User: A tryptophan lying between two cysteines marks the site on this target, a thioredoxin-like fold domain-containing protein from Campylobacterota.

The target sequence is: MKKILLFSILMMFTQLFADIDWQKDLSSAFAKAAKEHKVVMVMVEGEHCKWCKKMRYRTLGDEGVEKKLSNYVTVRVMEEDEKAVKTLPEIDGVPTIFFMNADKEVIQKLVGYYDVDDFLSFITTVEEKRAAQK

The starting minibinder is: MDKREKLRELLRSQGLQNEKKIEEIVEAFMKNGLPEEMTDEEFDELVRKSGFESYHPMLQVLRRRLREMAQ

This is the structural model for those sequences.
Amino acid sequence: MKKILLFSILMMFTQLFADIDWQKDLSSAFAKAAKEHKVVMVMVEGEHCKWCKKMRYRTLGDEGVEKKLSNYVTVRVMEEDEKAVKTLPEIDGVPTIFFMNADKEVIQKLVGYYDVDDFLSFITTVEEKRAAQK
Amino acid sequence: MDKREKLRELLRSQGLQNEKKIEEIVEAFMKNGLPEEMTDEEFDELVRKSGFESYHPMLQVLRRRLREMAQ
Repeated sequence: MKKILLFSILMMFTQLFADIDWQKDLSSAFAKAAKEHKVVMVMVEGEHCKWCKKMRYRTLGDEGVEKKLSNYVTVRVMEEDEKAVKTLPEIDGVPTIFFMNADKEVIQKLVGYYDVDDFLSFITTVEEKRAAQK
Repeated sequence: MDKREKLRELLRSQGLQNEKKIEEIVEAFMKNGLPEEMTDEEFDELVRKSGFESYHPMLQVLRRRLREMAQ
């Protein structure tokens, strides 16, 4: 009884940890993207950003979005990190998402909050733009 | 609420924080036509002509929301 219950709880927890693989920093993200020939998704957040929290937990927490983003190298940057932000294109508010190739060219900038359906639609646009650039 | 202020509030609620940019976008629409009343072709051309291409996704969502509010 106790062993079966503990085993079930452990399996339930491991099933809940299918998450976005956030890279440690911009340098690591772009190095991995170059090696793996992937696009980088940079999410710029702020410390006190309600819409950033909603974007991260609702939109980026959606299973369909997570599956799509598994094909990307993902990294978060705080807007308060002036050193990191100086290496990025202009930020006009948070959240801001940049889709960038490994050479740091911007494919798409998304300013603000987007729900699941809109975000998936704009990922499709990123893929079309990348294909057209090849 | 007048149309200018409605546009400002929608832009801010989408996460745009640069007030100078907000006013530039608002003035472009007020001068050339309301985003919810334009055709897709007119809207896309205004965004391109005005140099707002990097905000096109946000402005598309704003335009859709304005159309929904009108109905």

How are changes to the binder judged?

Expert: Each candidate is compared with the baseline, the best design so far. All structures and binding effects here are computed predictions, not experimental measurements.

User: What does Pro57Asn do?

Expert: The binder's Pro57, in its fourth helix, rests against the target's Leu110, Tyr114 and Phe122. With asparagine, the candidate is predicted to bind worse. No reliable bound arrangement emerges, but a polar amide probably suits this hydrophobic patch poorly.

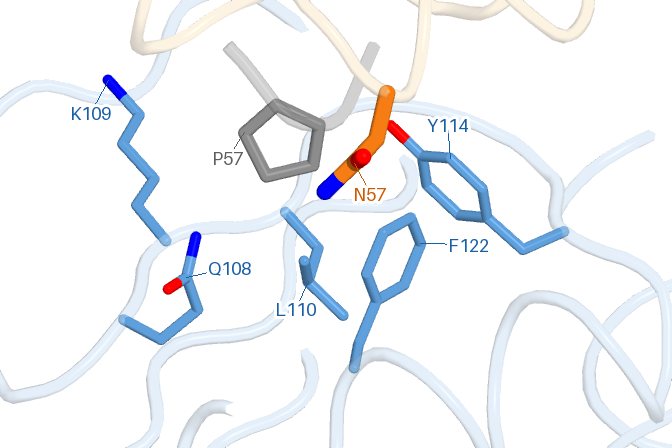
Pro57Asn, with the old side chain gray, the new one orange, and target residues including Leu110, Tyr114 and Phe122 blue. The close-ups each come from a single predicted structure, whose polar contacts are dashed; some don't hold up in repeat predictions, and the text doesn't count them.

User: What about Pro57Leu/Val61Ile?

Expert: Val61 sits a turn beyond Pro57 on the binder, and both touch the target's Tyr114 and Phe122. The pair is predicted to bind worse, and its placement is uncertain. Both replacements are nonpolar but larger, so crowding at either position is plausible.

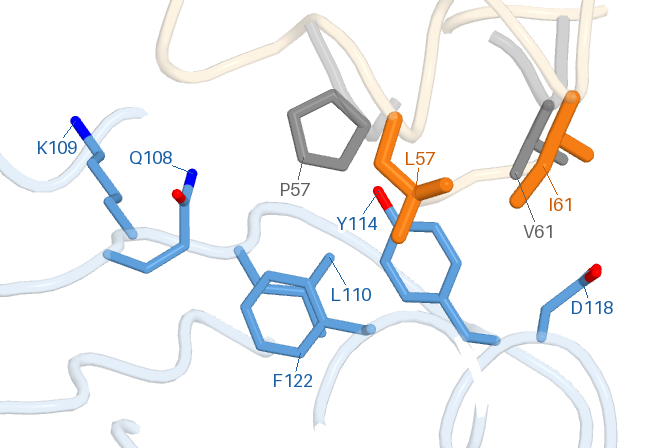
Pro57Leu/Val61Ile beside the target's Leu110, Tyr114, Asp118 and Phe122.

User: And Pro57Glu?

Expert: This puts a charge where proline meets the target's Leu110, Tyr114 and Phe122. Predicted binding is far worse. The new contacts are unresolved, though burying a carboxylate there is likely to be costly.

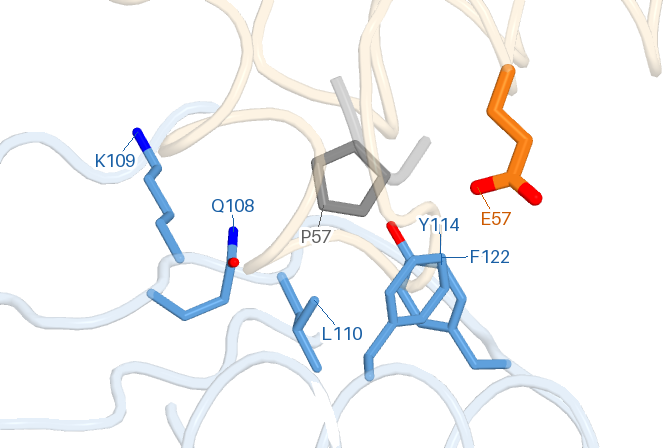
Pro57Glu laid onto the baseline's pose, near the target's Leu110, Tyr114 and Phe122.

User: How does Pro57Glu/Met58Gln fare?

Expert: Besides the proline on the hydrophobic patch, this replaces the binder's Met58, which touches the target's Val111 and hydrogen bonds through its backbone to the target's Tyr114. The candidate is predicted to bind far worse and has no dependable fit. Glutamate alone does similar damage, so glutamine's share is unknown.

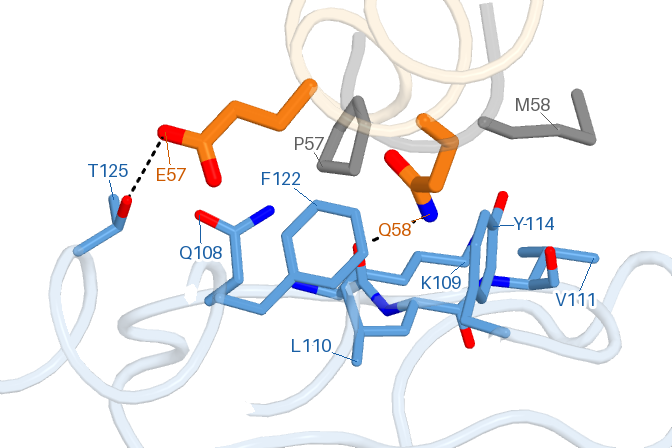
Pro57Glu/Met58Gln with the target's Leu110, Val111, Tyr114 and Phe122.

User: What happens with Gln17Asn/Tyr55Ser?

Expert: Both lie in binder loops. Gln17 shares a backbone hydrogen bond with the target's Asp92 and touches its Gly93, while Tyr55 hydrogen bonds to Asp92 and leans on it and the target's Val111. This candidate is predicted to bind worse. Its position is unclear; losing the aromatic ring may matter, but the two changes cannot be separated.

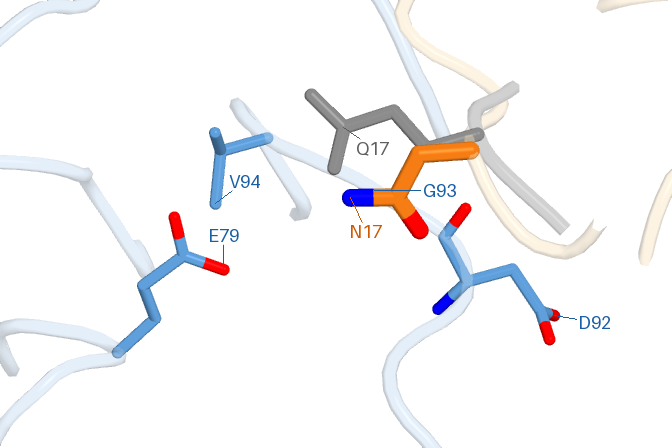
Gln17Asn near the target's Asp92, Gly93 and Val94.

User: And Gly15Asn?

Expert: The binder's loop residue Gly15 only grazes the target, around Asp92 to Val94, Val111 and Gly112. The asparagine version is predicted to bind worse. It reaches the target's Trp51 and hydrogen bonds to the backbone of Val94, but the binder's Asn18 loses its backbone bond to Asp92. Making room for the amide may displace the loop.

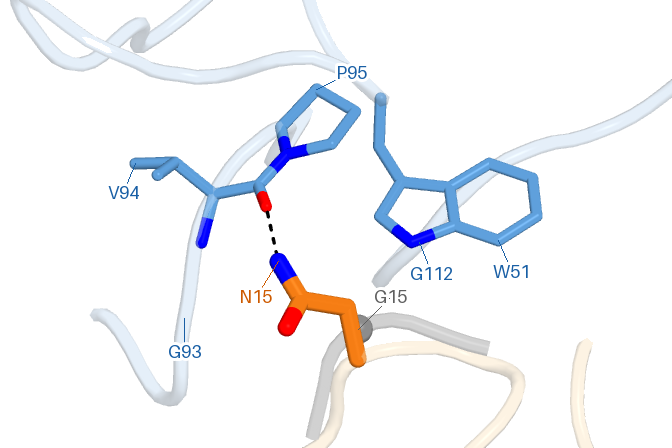
Gly15Asn among the target's Trp51, Val94, Pro95 and Gly112.

User: What does Arg64Tyr do?

Expert: Arg64, on the binder's fourth helix, forms a salt bridge with the target's Asp118. The prediction is for worse binding. There is no trustworthy model of the complex, but losing the charge pair is a likely cause.

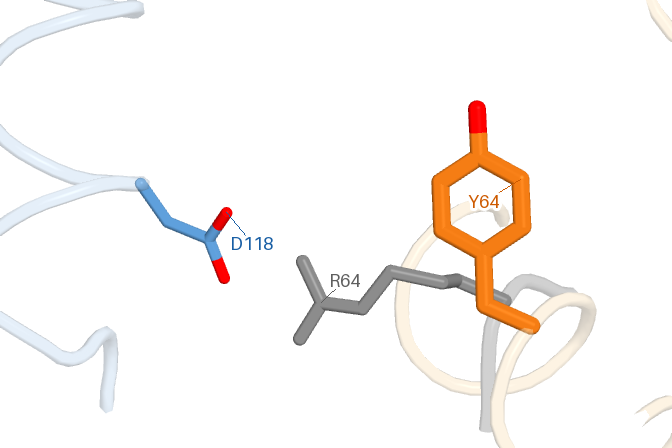
Arg64Tyr and the target's Asp118.

User: How about Gln17Thr/Pro57Tyr?

Expert: The binder's Gln17 lies along the target's Asp92 and Gly93, and its Pro57 covers the hydrophobic patch. With both replaced, it is predicted to bind worse, with no clear docking position. Tyrosine may be too bulky for proline's place, though threonine could contribute.

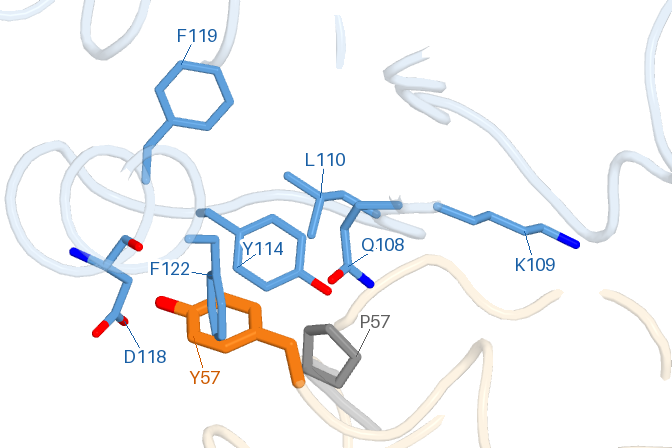
Pro57Tyr laid onto the baseline's pose, with the target's Leu110, Tyr114 and Phe122.

User: What happens with Gln14Met?

Expert: Gln14, in the binder's first helix, hydrogen bonds to the backbone of the target's Tyr113 through both its backbone and its side chain. This candidate is predicted to bind far better and becomes the baseline.

Methionine keeps only the backbone bond, and the binder shifts. Its Ser54 gains a hydrogen bond to the target's Asp92 and its Val61 meets the target's Asp118, while its Leu16 and Gln17 give up contacts at the target's Asp92 and Gly93. A nonpolar side chain may let the whole interface settle more favorably, although methionine's own contacts do not explain the gain.

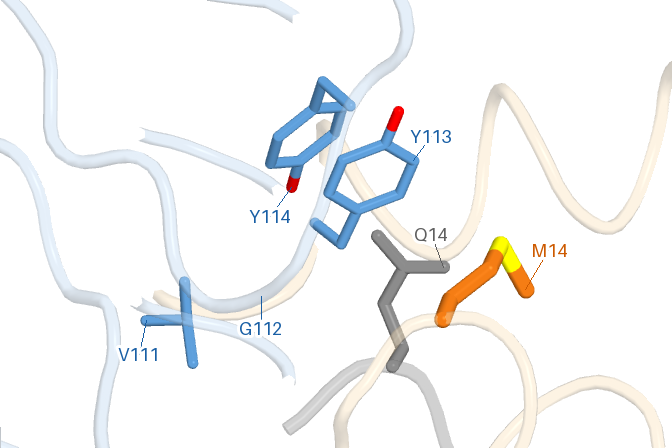
Gln14Met beside the target's Val111, Gly112, Tyr113 and Tyr114.

User: And Gly15Ala/Tyr55Phe?

Expert: In the new baseline, the binder's Gly15 just brushes the target's Trp51 and Val94, and its Tyr55 lies against the target's Asp92 and Val111. The pair is predicted to bind far better, and both changes join Met14 in the baseline.

Alanine nestles against the target's Trp51, Gly112 and Tyr113, while phenylalanine keeps the ring's contacts. The added methyl probably fills a small gap, and shedding the hydroxyl may make the ring easier to bury, but neither change can be credited alone.

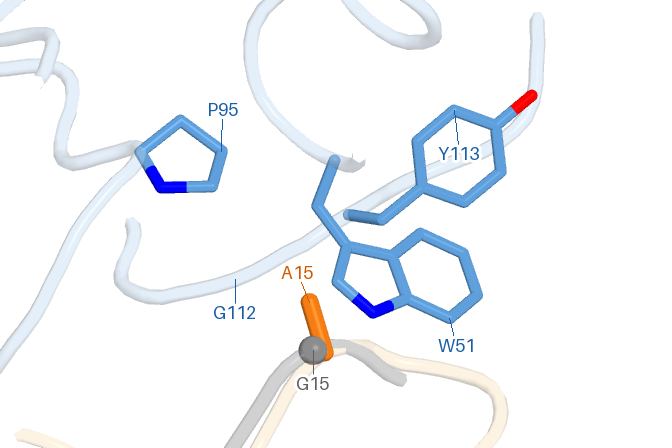
Gly15Ala with the target's Trp51, Pro95, Gly112 and Tyr113.

User: What does Ser54Tyr do?

Expert: Ser54, in a binder loop, touches and hydrogen bonds to the target's Asp92 and Lys109. With tyrosine, predicted binding is far worse. The ring still touches Lys109, but the hydrogen bonds vanish, suggesting that serine's short reach places its hydroxyl well between these charged residues.

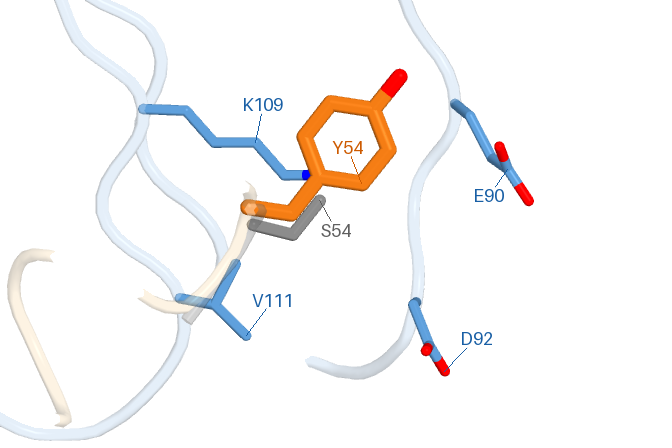
Ser54Tyr near the target's Glu90, Asp92, Lys109 and Val111.

User: What about Ser54Met/Val61Lys?

Expert: The binder's Ser54 bridges the target's Asp92 and Lys109, and its Val61 contacts the target's Tyr114, Asp118 and Phe122. This candidate is predicted to bind far worse and cannot be placed reliably. Methionine lacks the hydroxyl and lysine brings charge to a largely nonpolar contact, so either could be responsible.

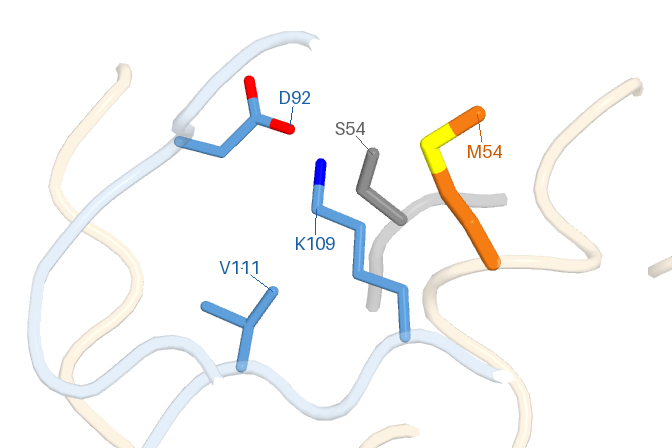
Ser54Met beside the target's Asp92, Lys109 and Val111.

User: How does Met14Asp/Pro57Leu fare?

Expert: The binder's Met14 bonds to the target's Tyr113 backbone and now also touches its Tyr114, part of the patch under the binder's Pro57. Far worse binding is predicted, with the geometry unresolved. Burying aspartate's charge and fitting in leucine's bulk may both carry a cost.

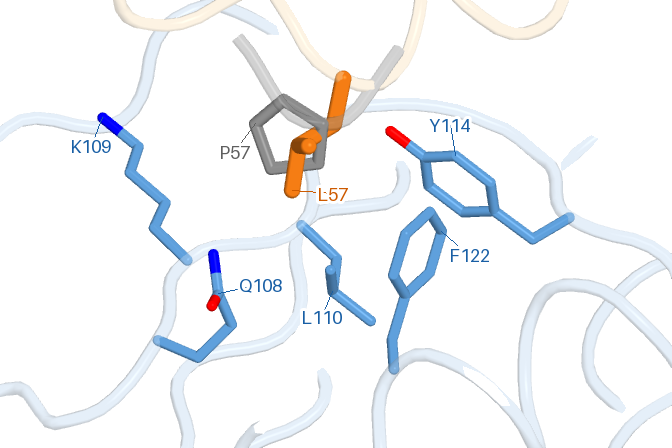
Pro57Leu with the target's Leu110, Tyr114 and Phe122.

User: And Val61Tyr?

Expert: The binder's valine sits against the target's Tyr114, Asp118 and Phe122. The tyrosine candidate is predicted to bind far worse. No convincing complex emerges, plausibly because a large ring holds the helix away from the target.

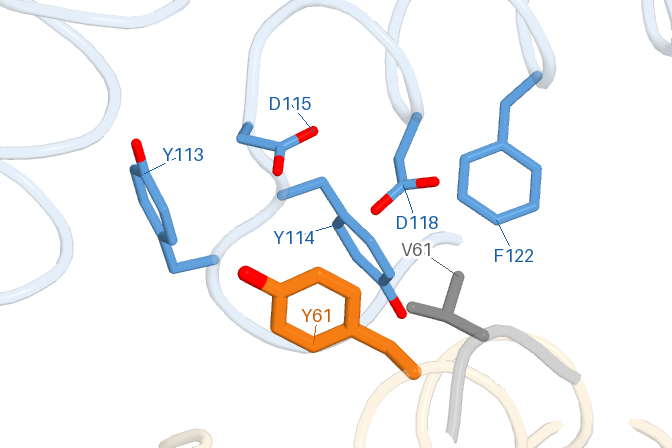
Val61Tyr among the target's Tyr114, Asp115, Asp118 and Phe122.

User: What happens with Met14Leu?

Expert: The binder's Met14 contacts the target's Tyr113 backbone and Tyr114. With leucine it is predicted to bind about as well, so the baseline keeps methionine. The backbone bond survives without the Tyr114 contact, suggesting that nonpolar character matters more here than that particular contact.

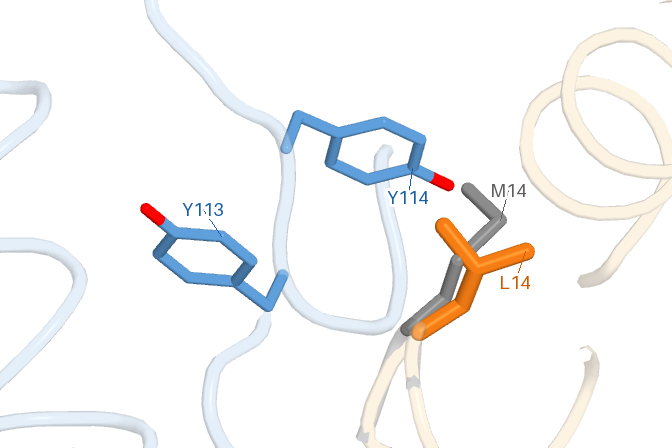
Met14Leu beside the target's Tyr113 and Tyr114.

User: How about Ala15Leu?

Expert: The binder's Ala15 tucks against the target's Trp51, Gly112 and Tyr113. This candidate is predicted to bind far worse. Leucine retains only Trp51, probably because it is too large to sit as deeply as a methyl group.

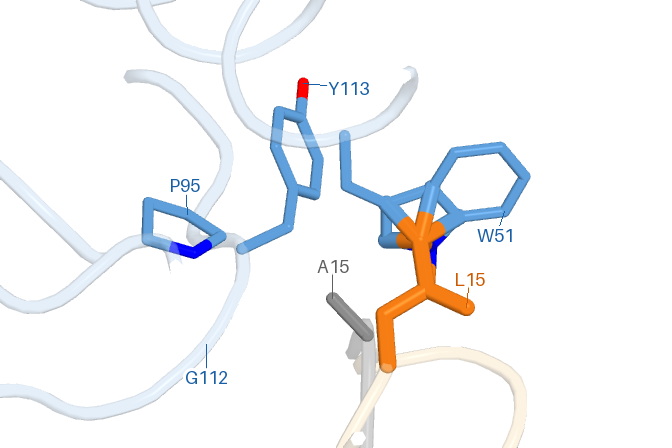
Ala15Leu with the target's Trp51, Pro95, Gly112 and Tyr113.

User: What does Arg64Val do?

Expert: The binder's Arg64 still pairs with the target's Asp118. The valine version is predicted to bind worse. Valine makes no lasting target contact, and the binder's Phe55 loses touch with the target's Asp92. As with tyrosine here, the missing salt bridge is the likely reason.

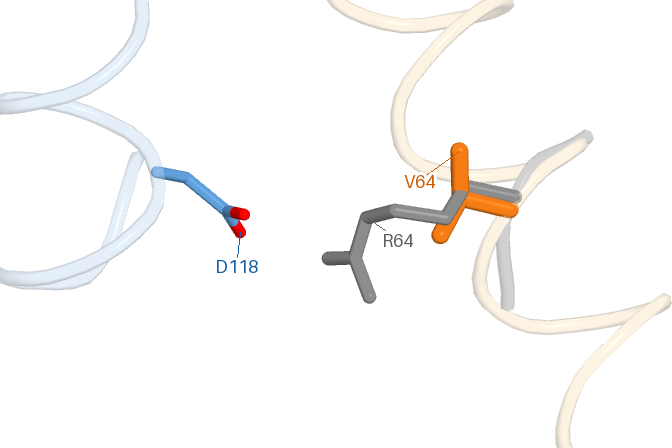
Arg64Val and the target's Asp118.

User: And Ala15Phe?

Expert: This puts a ring on the binder methyl that meets the target's Trp51, Gly112 and Tyr113. Predicted binding is far worse. Phenylalanine touches the target's Trp51, Gly93, Val94, Pro95 and Gly112 but loses Tyr113. Its bulk may push the loop out of position, so wider contact need not mean a better fit.

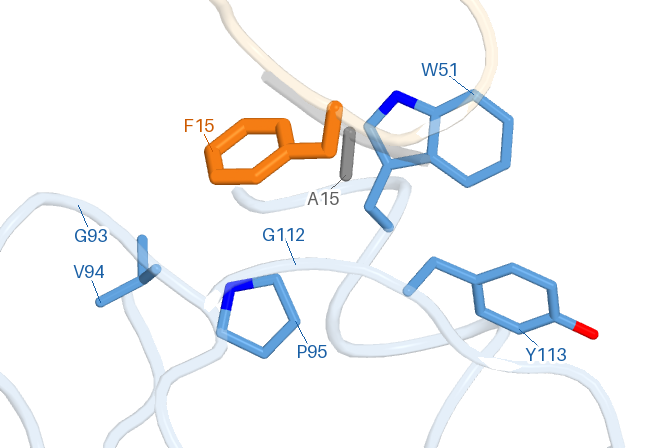
Ala15Phe among the target's Trp51, Val94, Pro95, Gly112 and Tyr113.

User: Which design comes out best overall?

Expert: The one carrying Gln14Met/Gly15Ala/Tyr55Phe, which is predicted to bind far better than the start.

Its sequence is: MDKREKLRELLRSMALQNEKKIEEIVEAFMKNGLPEEMTDEEFDELVRKSGFESFHPMLQVLRRRLREMAQ

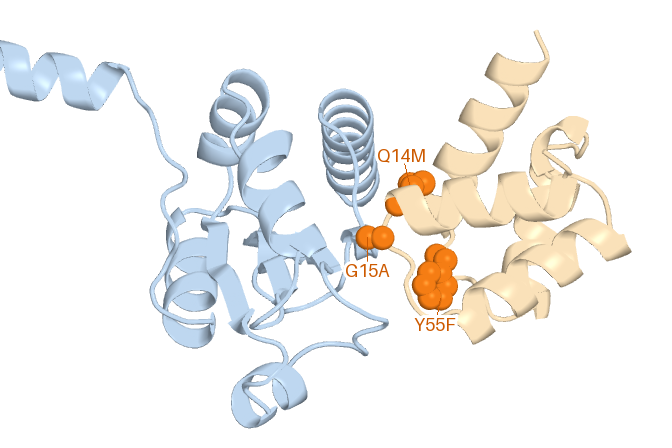
The whole final complex, with the target pale blue, the binder pale orange and side chains that differ from the start as orange spheres.

User: What does this target want from a binder?

Expert: The predictions favor a close nonpolar fit flanked by polar contacts. At binder position 14, that means methionine or leucine, with a backbone bond to the target's Tyr113. They also favor, as a pair, alanine at 15 against the target's Trp51 and phenylalanine at 55 against its Asp92 and Val111.

On the binder's fourth helix, compact Pro57 and Val61 suit the target's patch of Leu110, Tyr114 and Phe122. The binder's Ser54 supplies a short hydrogen-bonding side chain for the target's Asp92 and Lys109, and its Arg64 a positive charge for the target's Asp118. The binder's Arg65 also pairs with the target's Asp115 and Asp118, though no candidate tests it.

The predictions argue against side chains larger than alanine at binder position 15, large rings at 54 or 61, polar or charged residues at 57 (and probably bulky ones), and removing the charge at 64.